A minibinder against a Parcubacteria DUF559 protein

The binder covers a surface of strands, loops and short stretches of helix on a DUF559 domain-containing protein from the Parcubacteria group. Arginines and lysines are plentiful there, mixed with aromatic and aliphatic side chains. Every structure and binding outcome described here is predicted, and none is measured.

Target sequence: MTDLYNKKEYTFIRRKLRKETPKGEQILWQKLRRKTLGCKFRRQYGIGKYVVDFYCQELRLAIEVDGITHEDKADYEKERNQFLKCKNIKVLHFRSEEIFYNLDNLVEGLYNLCEELKTKL

Starting binder, 93 residues: EEDIIYYYFGGLALSEADLKEILKEEGLPFNPKSALELVDLLTDDVIDSIVSYILEGKAEPFGFKESFDKEELNKESLKKEIKENLKHFKELN

Here is the predicted structure of the unmutated complex.
């Protein structure tokens, strides 16, 4: 009843949450929340053993802010991206700098992408 | 401060400490050996307890409450969102 060999996969759902000052992630969330772009995004969404910053189930669209770290984690990010691709999940990566200094254009582009993806449903 | 272990159910992240307390109040064991068993323990009664914890401020799920308008932050909407998150979580896992 208890443990099967999938324990390790579910253990990776456990993550330390960051408690830092507002970041690009929090700024972008204000533009995504409450279906502001016409679709429902959820924050800190678990997919397999990974957690993405934002996820829209309707569009199968994940968004990452500053998700890429240094080269010593490059293999992990490669595996993560391959896993999400195998789940037919599109992943967008944004840097906080783009959010800080180009937010209006970023949000307009994201809105247009979301509308495009909706027409393919 | 120390690392806090969270369990993610799609868009809902509950700390291990919160889950332990909620399950204890429902008379259910918290067995960290299987995350699938944790999902199975999320019966309607447990979900009602999770909703109560969130509304009373006893659990602070990361970003979860920010998904709601203030007037939509209530028992019915939280329970619906948790059930939808669990449905989507099961479909992806």
């Amino acid at each position: 009843m208890t443990d099967l060999y999938n324990k390790k996969e579910y253990t990776f759902i456990r993550r330390k949450l960051r408690k830092e000052t507002p970041k690009g992630e929090q700024i972008l969330w204000q533009k995504l929340r409450r279906k502001t772009l016409g679709c429902k995004f959820r924050r800190q969404y678990g997919i397999g053993k990974y957690v993405v910053d934002f996820y829209c189930q309707e569009l199968r669209l994940a968004i990452e802010v500053d998700g890429i770290t240094h080269e010593d984690k490059a293999d992990y990010e490669k595996e993560r991206n391959q896993f999400l691709k195998c789940k037919n999940i599109k992943v967008l990566h944004f840097r906080s700098e783009e959010i800080f200094y180009n937010l209006d254009n970023l949000v307009e582009g994201l809105y247009n992408l979301c509308e495009e993806l909706k027409t393919k449903l | 401060e120390e690392d806090i272990i969270y369990y993610y159910f799609g868009g809902l992240a509950l700390s291990e400490a919160d889950l332990k307390e909620i399950l204890k109040e429902e008379g259910l064991p918290f067995n960290p050996k299987s995350a699938l068993e944790l999902v199975d323990l999320l019966t309607d009664d447990v979900i009602d307890s999770i909703v109560s914890y969130i509304l009373e401020g006893k659990a602070e799920p990361f970003g979860f409450k920010e998904s709601f308008d203030k007037e939509e932050l209530n028992k019915e909407s939280l329970k619906k969102e948790i059930k939808e998150n669990l449905k989507h979580f099961k479909e992806l896992n």

Each design is compared with the baseline, the best design so far. Replacements are always in the binder.

The first design combines K to Y at position 33, D to W at position 69 and E to Q at position 84, and the predicted effect is negative. The model cannot place the binder with confidence. Loop residue K33 only grazes the target and E84, in helix 4, has no steady partner, but loop residue D69 forms a salt bridge with target R34. Tryptophan cannot supply that charge, which may contribute.

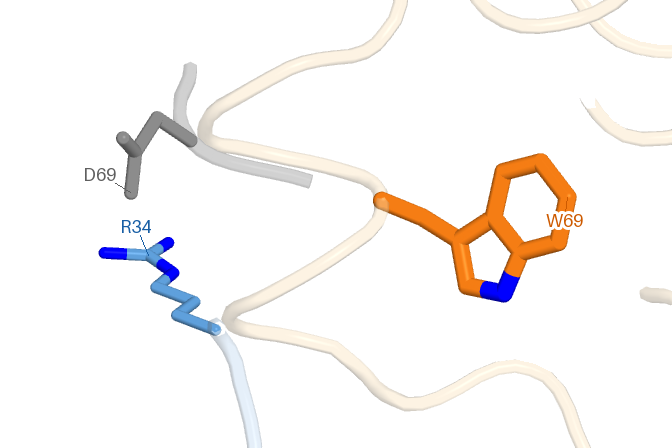
D to W at position 69 overlaid near target R34, with the old side chain gray, the new one orange and target residues blue. Here and below, any dashes link polar atoms that lie close in one sampled model; the description keeps to bonds found in a majority of the models.

With Y to F at position 7 and K to E at position 33, the predicted effect is negative. No reliable pose emerges. Y7, in strand 1, has no steady target contact and K33 only brushes target D3, so the contacts leave this unexplained.

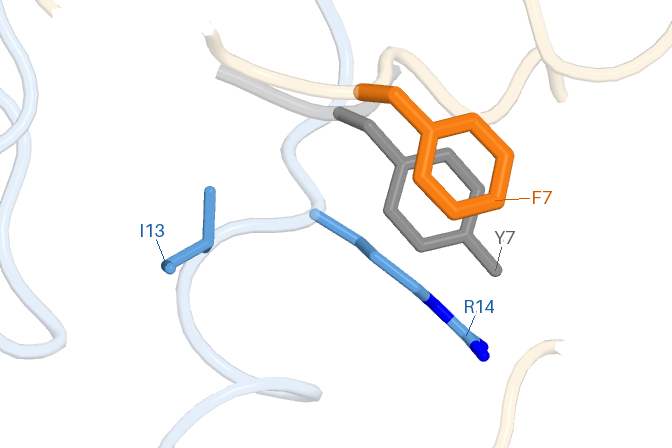
Y to F at position 7 overlaid near target I13 and R14.

Pairing Y to F at position 6 with E to W at position 66 has a negative predicted effect. Strand residue Y6 rests against target L17, while loop residue E66 lies on target W29 and pairs with R43. Phenylalanine keeps the ring, making the lost acid the more obvious suspect, but the pose is too uncertain to tell.

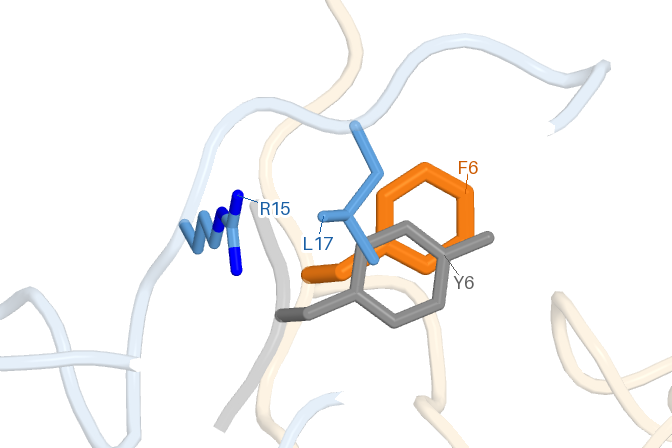
Y to F at position 6, with target R15 and L17.

For H to F at position 88 and L to H at position 92, both in helix 4, the predicted effect is negative. In the baseline, H88 meets target Q57, and L92 lies against I47 with its backbone hydrogen-bonded to K87. The replacements swap polar and nonpolar character, perhaps mismatching these partners, and the binder finds no dependable placement.

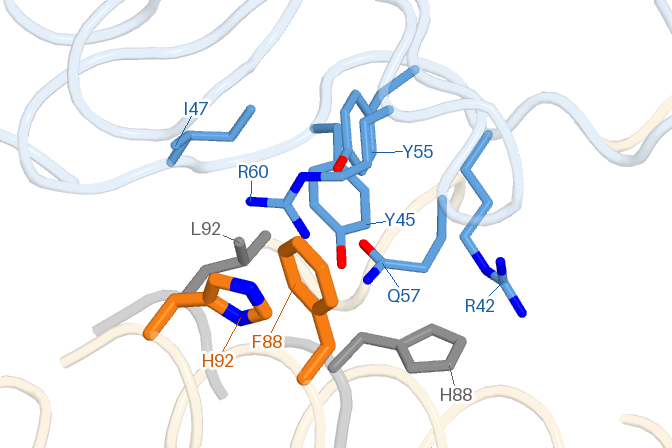
H to F at position 88 and L to H at position 92 overlaid near target I47, Q57 and R60.

L to I at position 36 with L to E at position 92 gives a negative predicted effect. L36, in helix 2, normally leans on target Y10. Isoleucine changes the branching there, while glutamate puts a charge where leucine meets hydrophobic target I47. Either could underlie the unresolved pose.

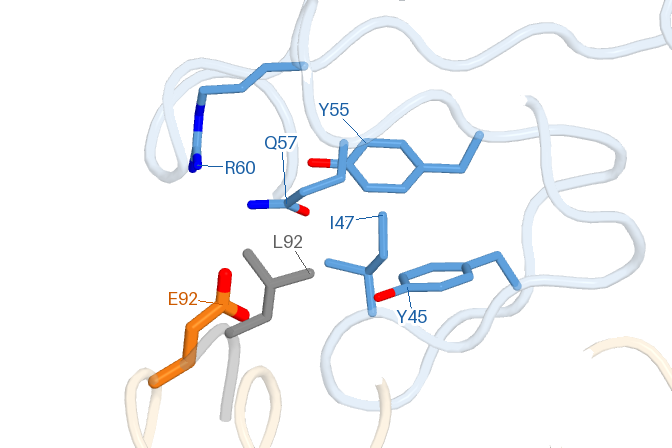
L to E at position 92 overlaid near target I47 and R60.

On its own, E to M at position 66 has a roughly neutral predicted effect. The binder adopts a different pose, with M66 against target N112 instead of W29 and R43. The tie therefore does not show that the salt bridge is dispensable in the original arrangement. The baseline stays.

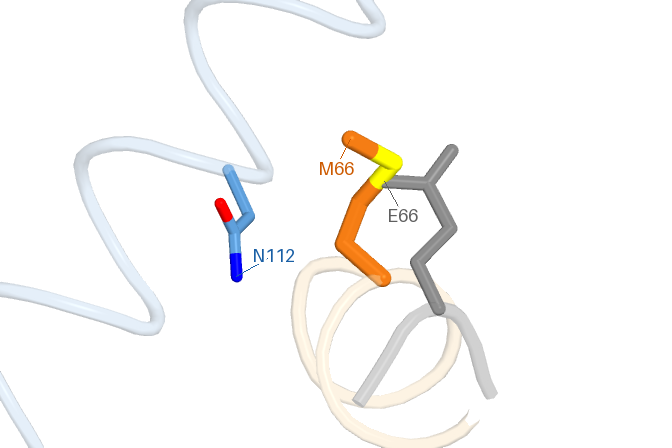
E to M at position 66, with target N112 and the old binder overlaid on the new pose.

Y to R at position 7, E to K at position 66 and H to E at position 88 together have a negative predicted effect. The pose is uncertain. Lysine would face target R43 with a like charge, and glutamate removes the ring that meets Q57, though neither is tested alone.

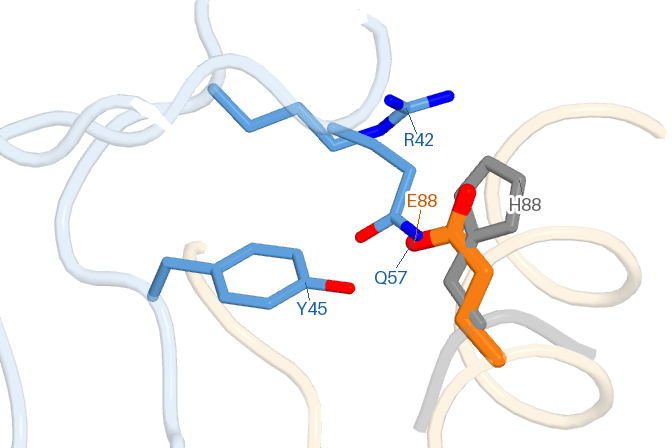
H to E at position 88 overlaid near target R42, Y45 and Q57.

A design with Y to F at position 7, F to Y at position 89 and L to N at position 92 shows a negative predicted effect. F89, in helix 4, only skims target G46. Asparagine is a poorer match than leucine for target I47, a possible cause, but there is no trustworthy pose to inspect.

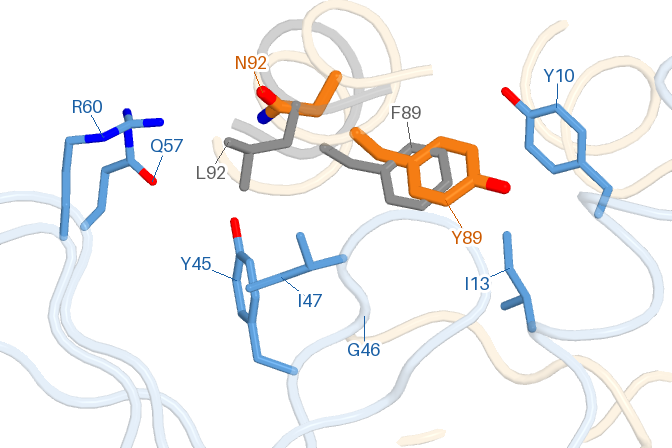
F to Y at position 89 and L to N at position 92 overlaid near target G46 and I47.

When K to R at position 70 accompanies L to F at position 92, the predicted effect is negative. Loop residue K70 has no steady partner, and both replacements preserve chemical character, yet the placement becomes unreliable. Shape may matter beside target I47.

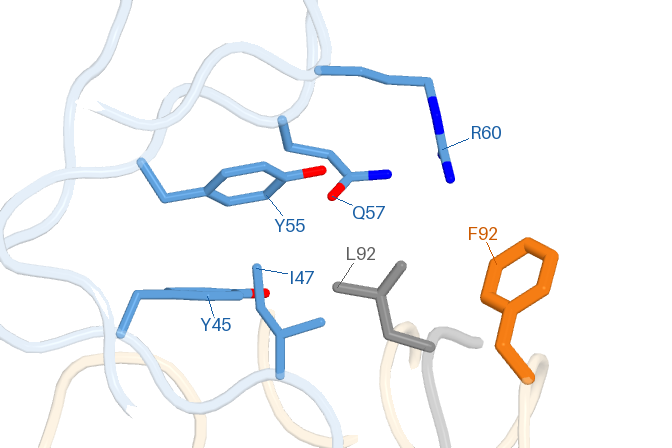
L to F at position 92 overlaid near target I47 and Y55.

D to E at position 3 has a positive predicted effect and gives a new baseline. Aspartate in this loop makes no steady contact, whereas glutamate just reaches target R14 and K16. The extra methylene plausibly brings the acid nearer these basic residues, although the contact is light.

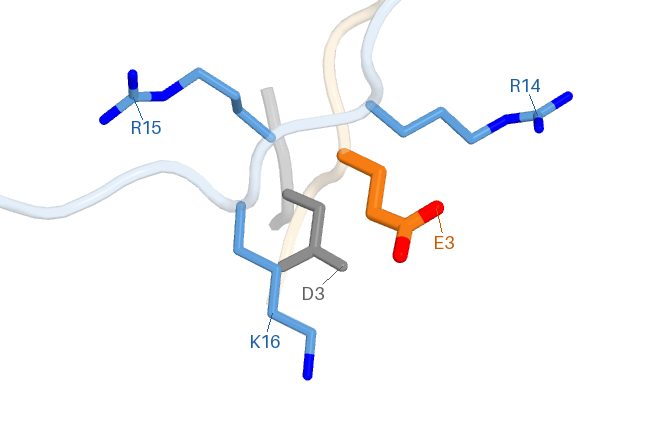
D to E at position 3, with target R14, R15 and K16.

Combining E to Y at position 3, I to L at position 5 and N to F at position 85 yields a negative predicted effect. In helix 4, F85 settles on target Y45, but the pose shifts. Y3 has no steady partner, and strand residue L5 loses isoleucine's packing on target F12 and R14. Binder E1 also loses its salt bridge to K16, and binder F62 leaves R15. These losses apparently outweigh the aromatic contact.

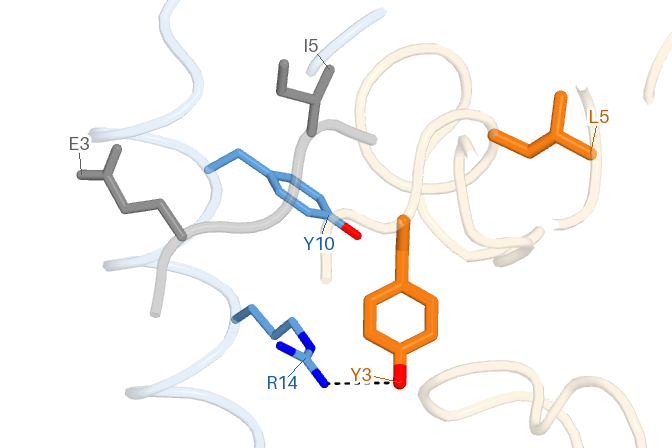
E to Y at position 3 and I to L at position 5, with target Y10 and R14 and the old binder overlaid.

For S to N at position 34, the predicted effect is positive, and the replacement is kept. Serine in this loop touches target Y10, while asparagine has no steady partner, so direct contacts do not account for the gain.

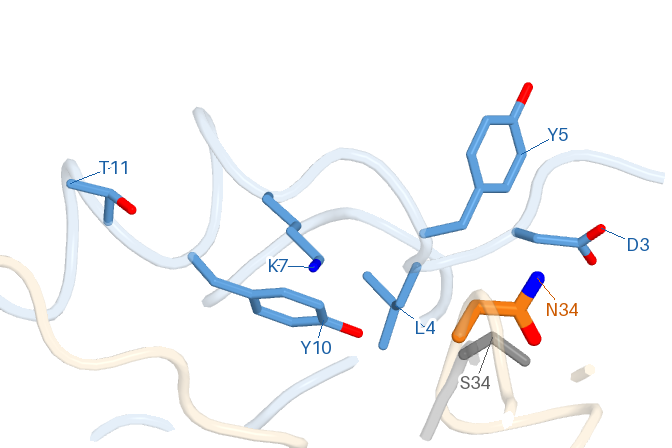
S to N at position 34, with target Y5, K7 and Y10.

Y to V at position 8, L to W at position 92 and N to G at position 93 produce a negative predicted effect. Strand residue Y8 fits against target I13, G46 and V51, which the smaller valine only grazes. W92 lies on target I47 and I89, and terminal G93 brushes Y5 and Y10. Binder I5 gains packing on R14, but binder H88 loses its hydrogen bond and packing with Y55. The added bulk seems not to compensate.

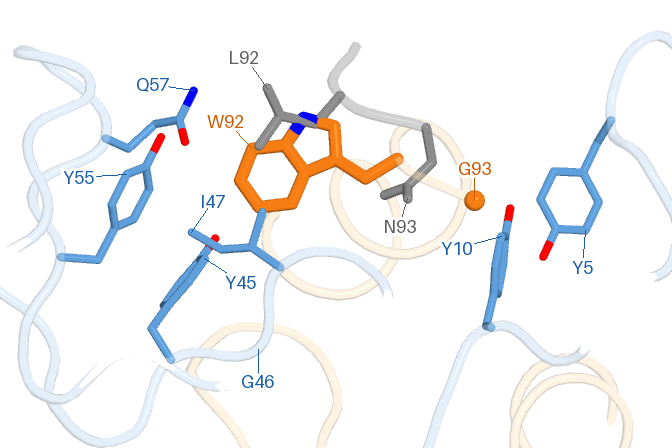
L to W at position 92 and N to G at position 93, with target Y5, Y10, I47 and Y55.

Taken alone, A to Y at position 35 has a negative predicted effect. This helix 2 residue goes from skimming target Y10 to resting against it, so the contacts offer no reason for the decline.

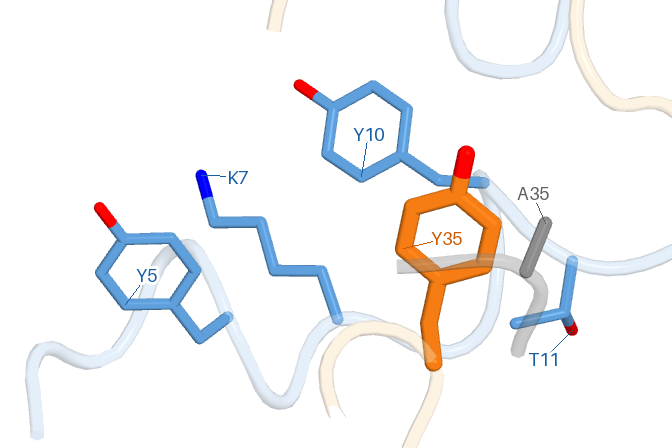
A to Y at position 35, with target Y10 and T11 and the old binder overlaid.

With A to Y at position 35 joined by K to D at position 33 and K to L at position 65, the predicted effect is positive. All are carried forward. Y35 now covers target Y10 and T11, binder S67 gains packing on W29 and binder E81 on R42, while binder F62 leaves Q44. Loop positions 33 and 65 have no steady contact before or after, yet one or both must make the difference. Removing lysines may ease repulsion from this basic surface.

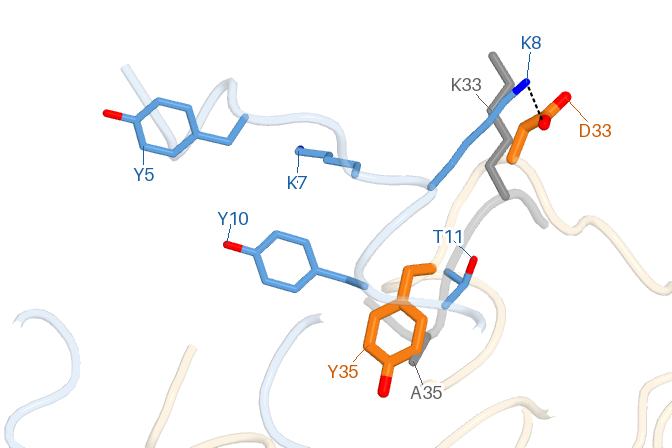
A to Y at position 35 and K to D at position 33, with target K7, K8, Y10 and T11.

For Y to V at position 6, E to R at position 81 and H to Y at position 88, the predicted effect is strongly negative. No credible pose remains. Baseline Y6 pairs its backbone with target I13 and lies on R15, and H88 hydrogen-bonds to Y55. E81, in helix 4, forms salt bridges with target K40 and R42, so arginine there probably turns attraction into repulsion, though its share cannot be separated.

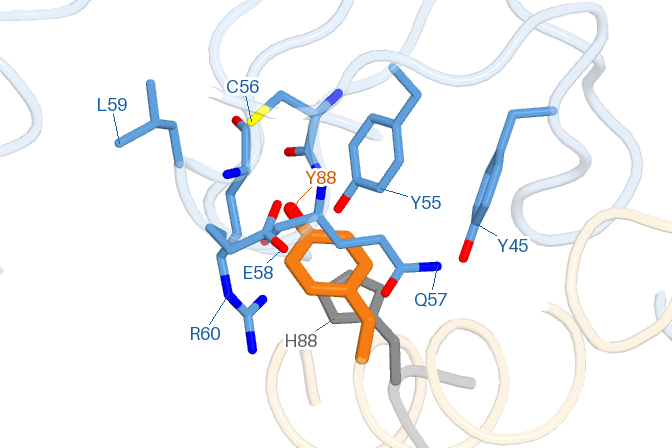
H to Y at position 88 overlaid near target Y55 and Q57.

E to Y at position 3, I to E at position 4 and F to Q at position 62 have a negative predicted effect. Y3 rests on target R14. Strand residue E4 keeps the backbone hydrogen bond to R15 but loses isoleucine's contact with L17, and loop residue Q62 gives up phenylalanine's packing on R15. Binder Y6 also leaves R15, and binder S67 leaves W29 and R43. Losing nonpolar cover may loosen the interface more widely.

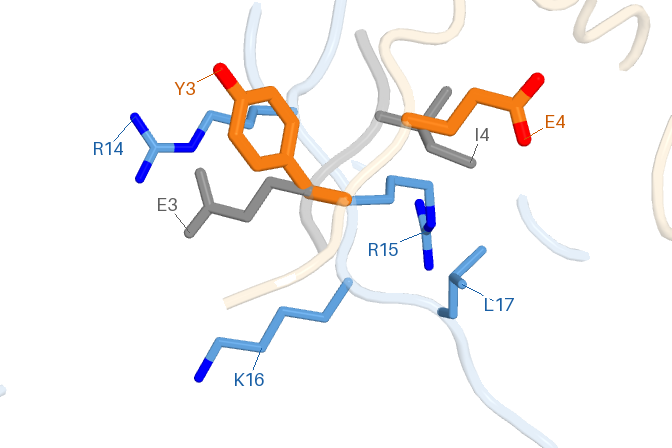
E to Y at position 3 and I to E at position 4, with target R14, R15 and L17.

G to N at position 11 with K to E at position 70 has a positive predicted effect, and both are kept. Glycine in this loop only skims target Q44 and Y45, while asparagine fits against R42 and Y45. Binder N85 gains a hydrogen bond to target Q57, and binder E91 and L92 engage R60. E70 has no steady partner, but its charge may suit the basic target, so the credit cannot be assigned.

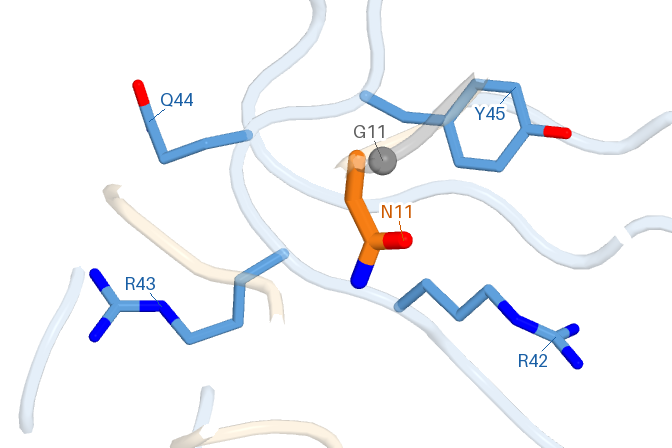
G to N at position 11, with target R42, Q44 and Y45.

This is the best design overall, carrying E3, N11, D33, N34, Y35, L65 and E70. It is predicted to be far better than the start, with a confidently modelled interface.

Final binder: EEEIIYYYFGNLALSEADLKEILKEEGLPFNPDNYLELVDLLTDDVIDSIVSYILEGKAEPFGFLESFDEEELNKESLKKEIKENLKHFKELN

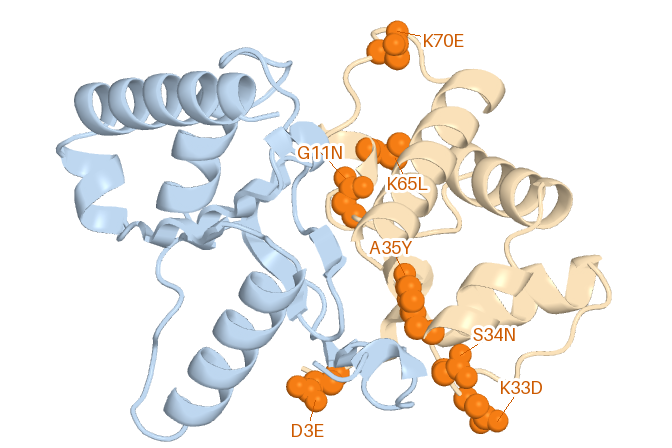
The final complex, with the target pale blue, the binder pale orange and side chains that differ from the start as orange spheres.

The predictions favor a binder that pairs its first strand with the target, through the backbones of I4 and Y6 to target R15 and I13, with G10 bonded to target G46. They favor hydrophobic and aromatic side chains along that strand: I4 on target L17, I5 and Y7 on F12, and Y8 on I13 and V51. Around this core, they favor acids facing basic target residues: E3 near R14 and R15, E66 at R43, D69 and E71 at R34, and E81 and E84 at the K40 and R42 patch.

Elsewhere they favor asparagine at binder position 11, a hydrogen-bonding histidine at 88 against target Y55, and leucine at 92, although these are only tested in combinations. N34 is favored for unclear reasons, and Y35 only alongside the lysine replacements at 33 and 65. They weigh against putting basic residues opposite the target's own, stripping nonpolar bulk from the strand, and assuming that a larger side chain improves the fit.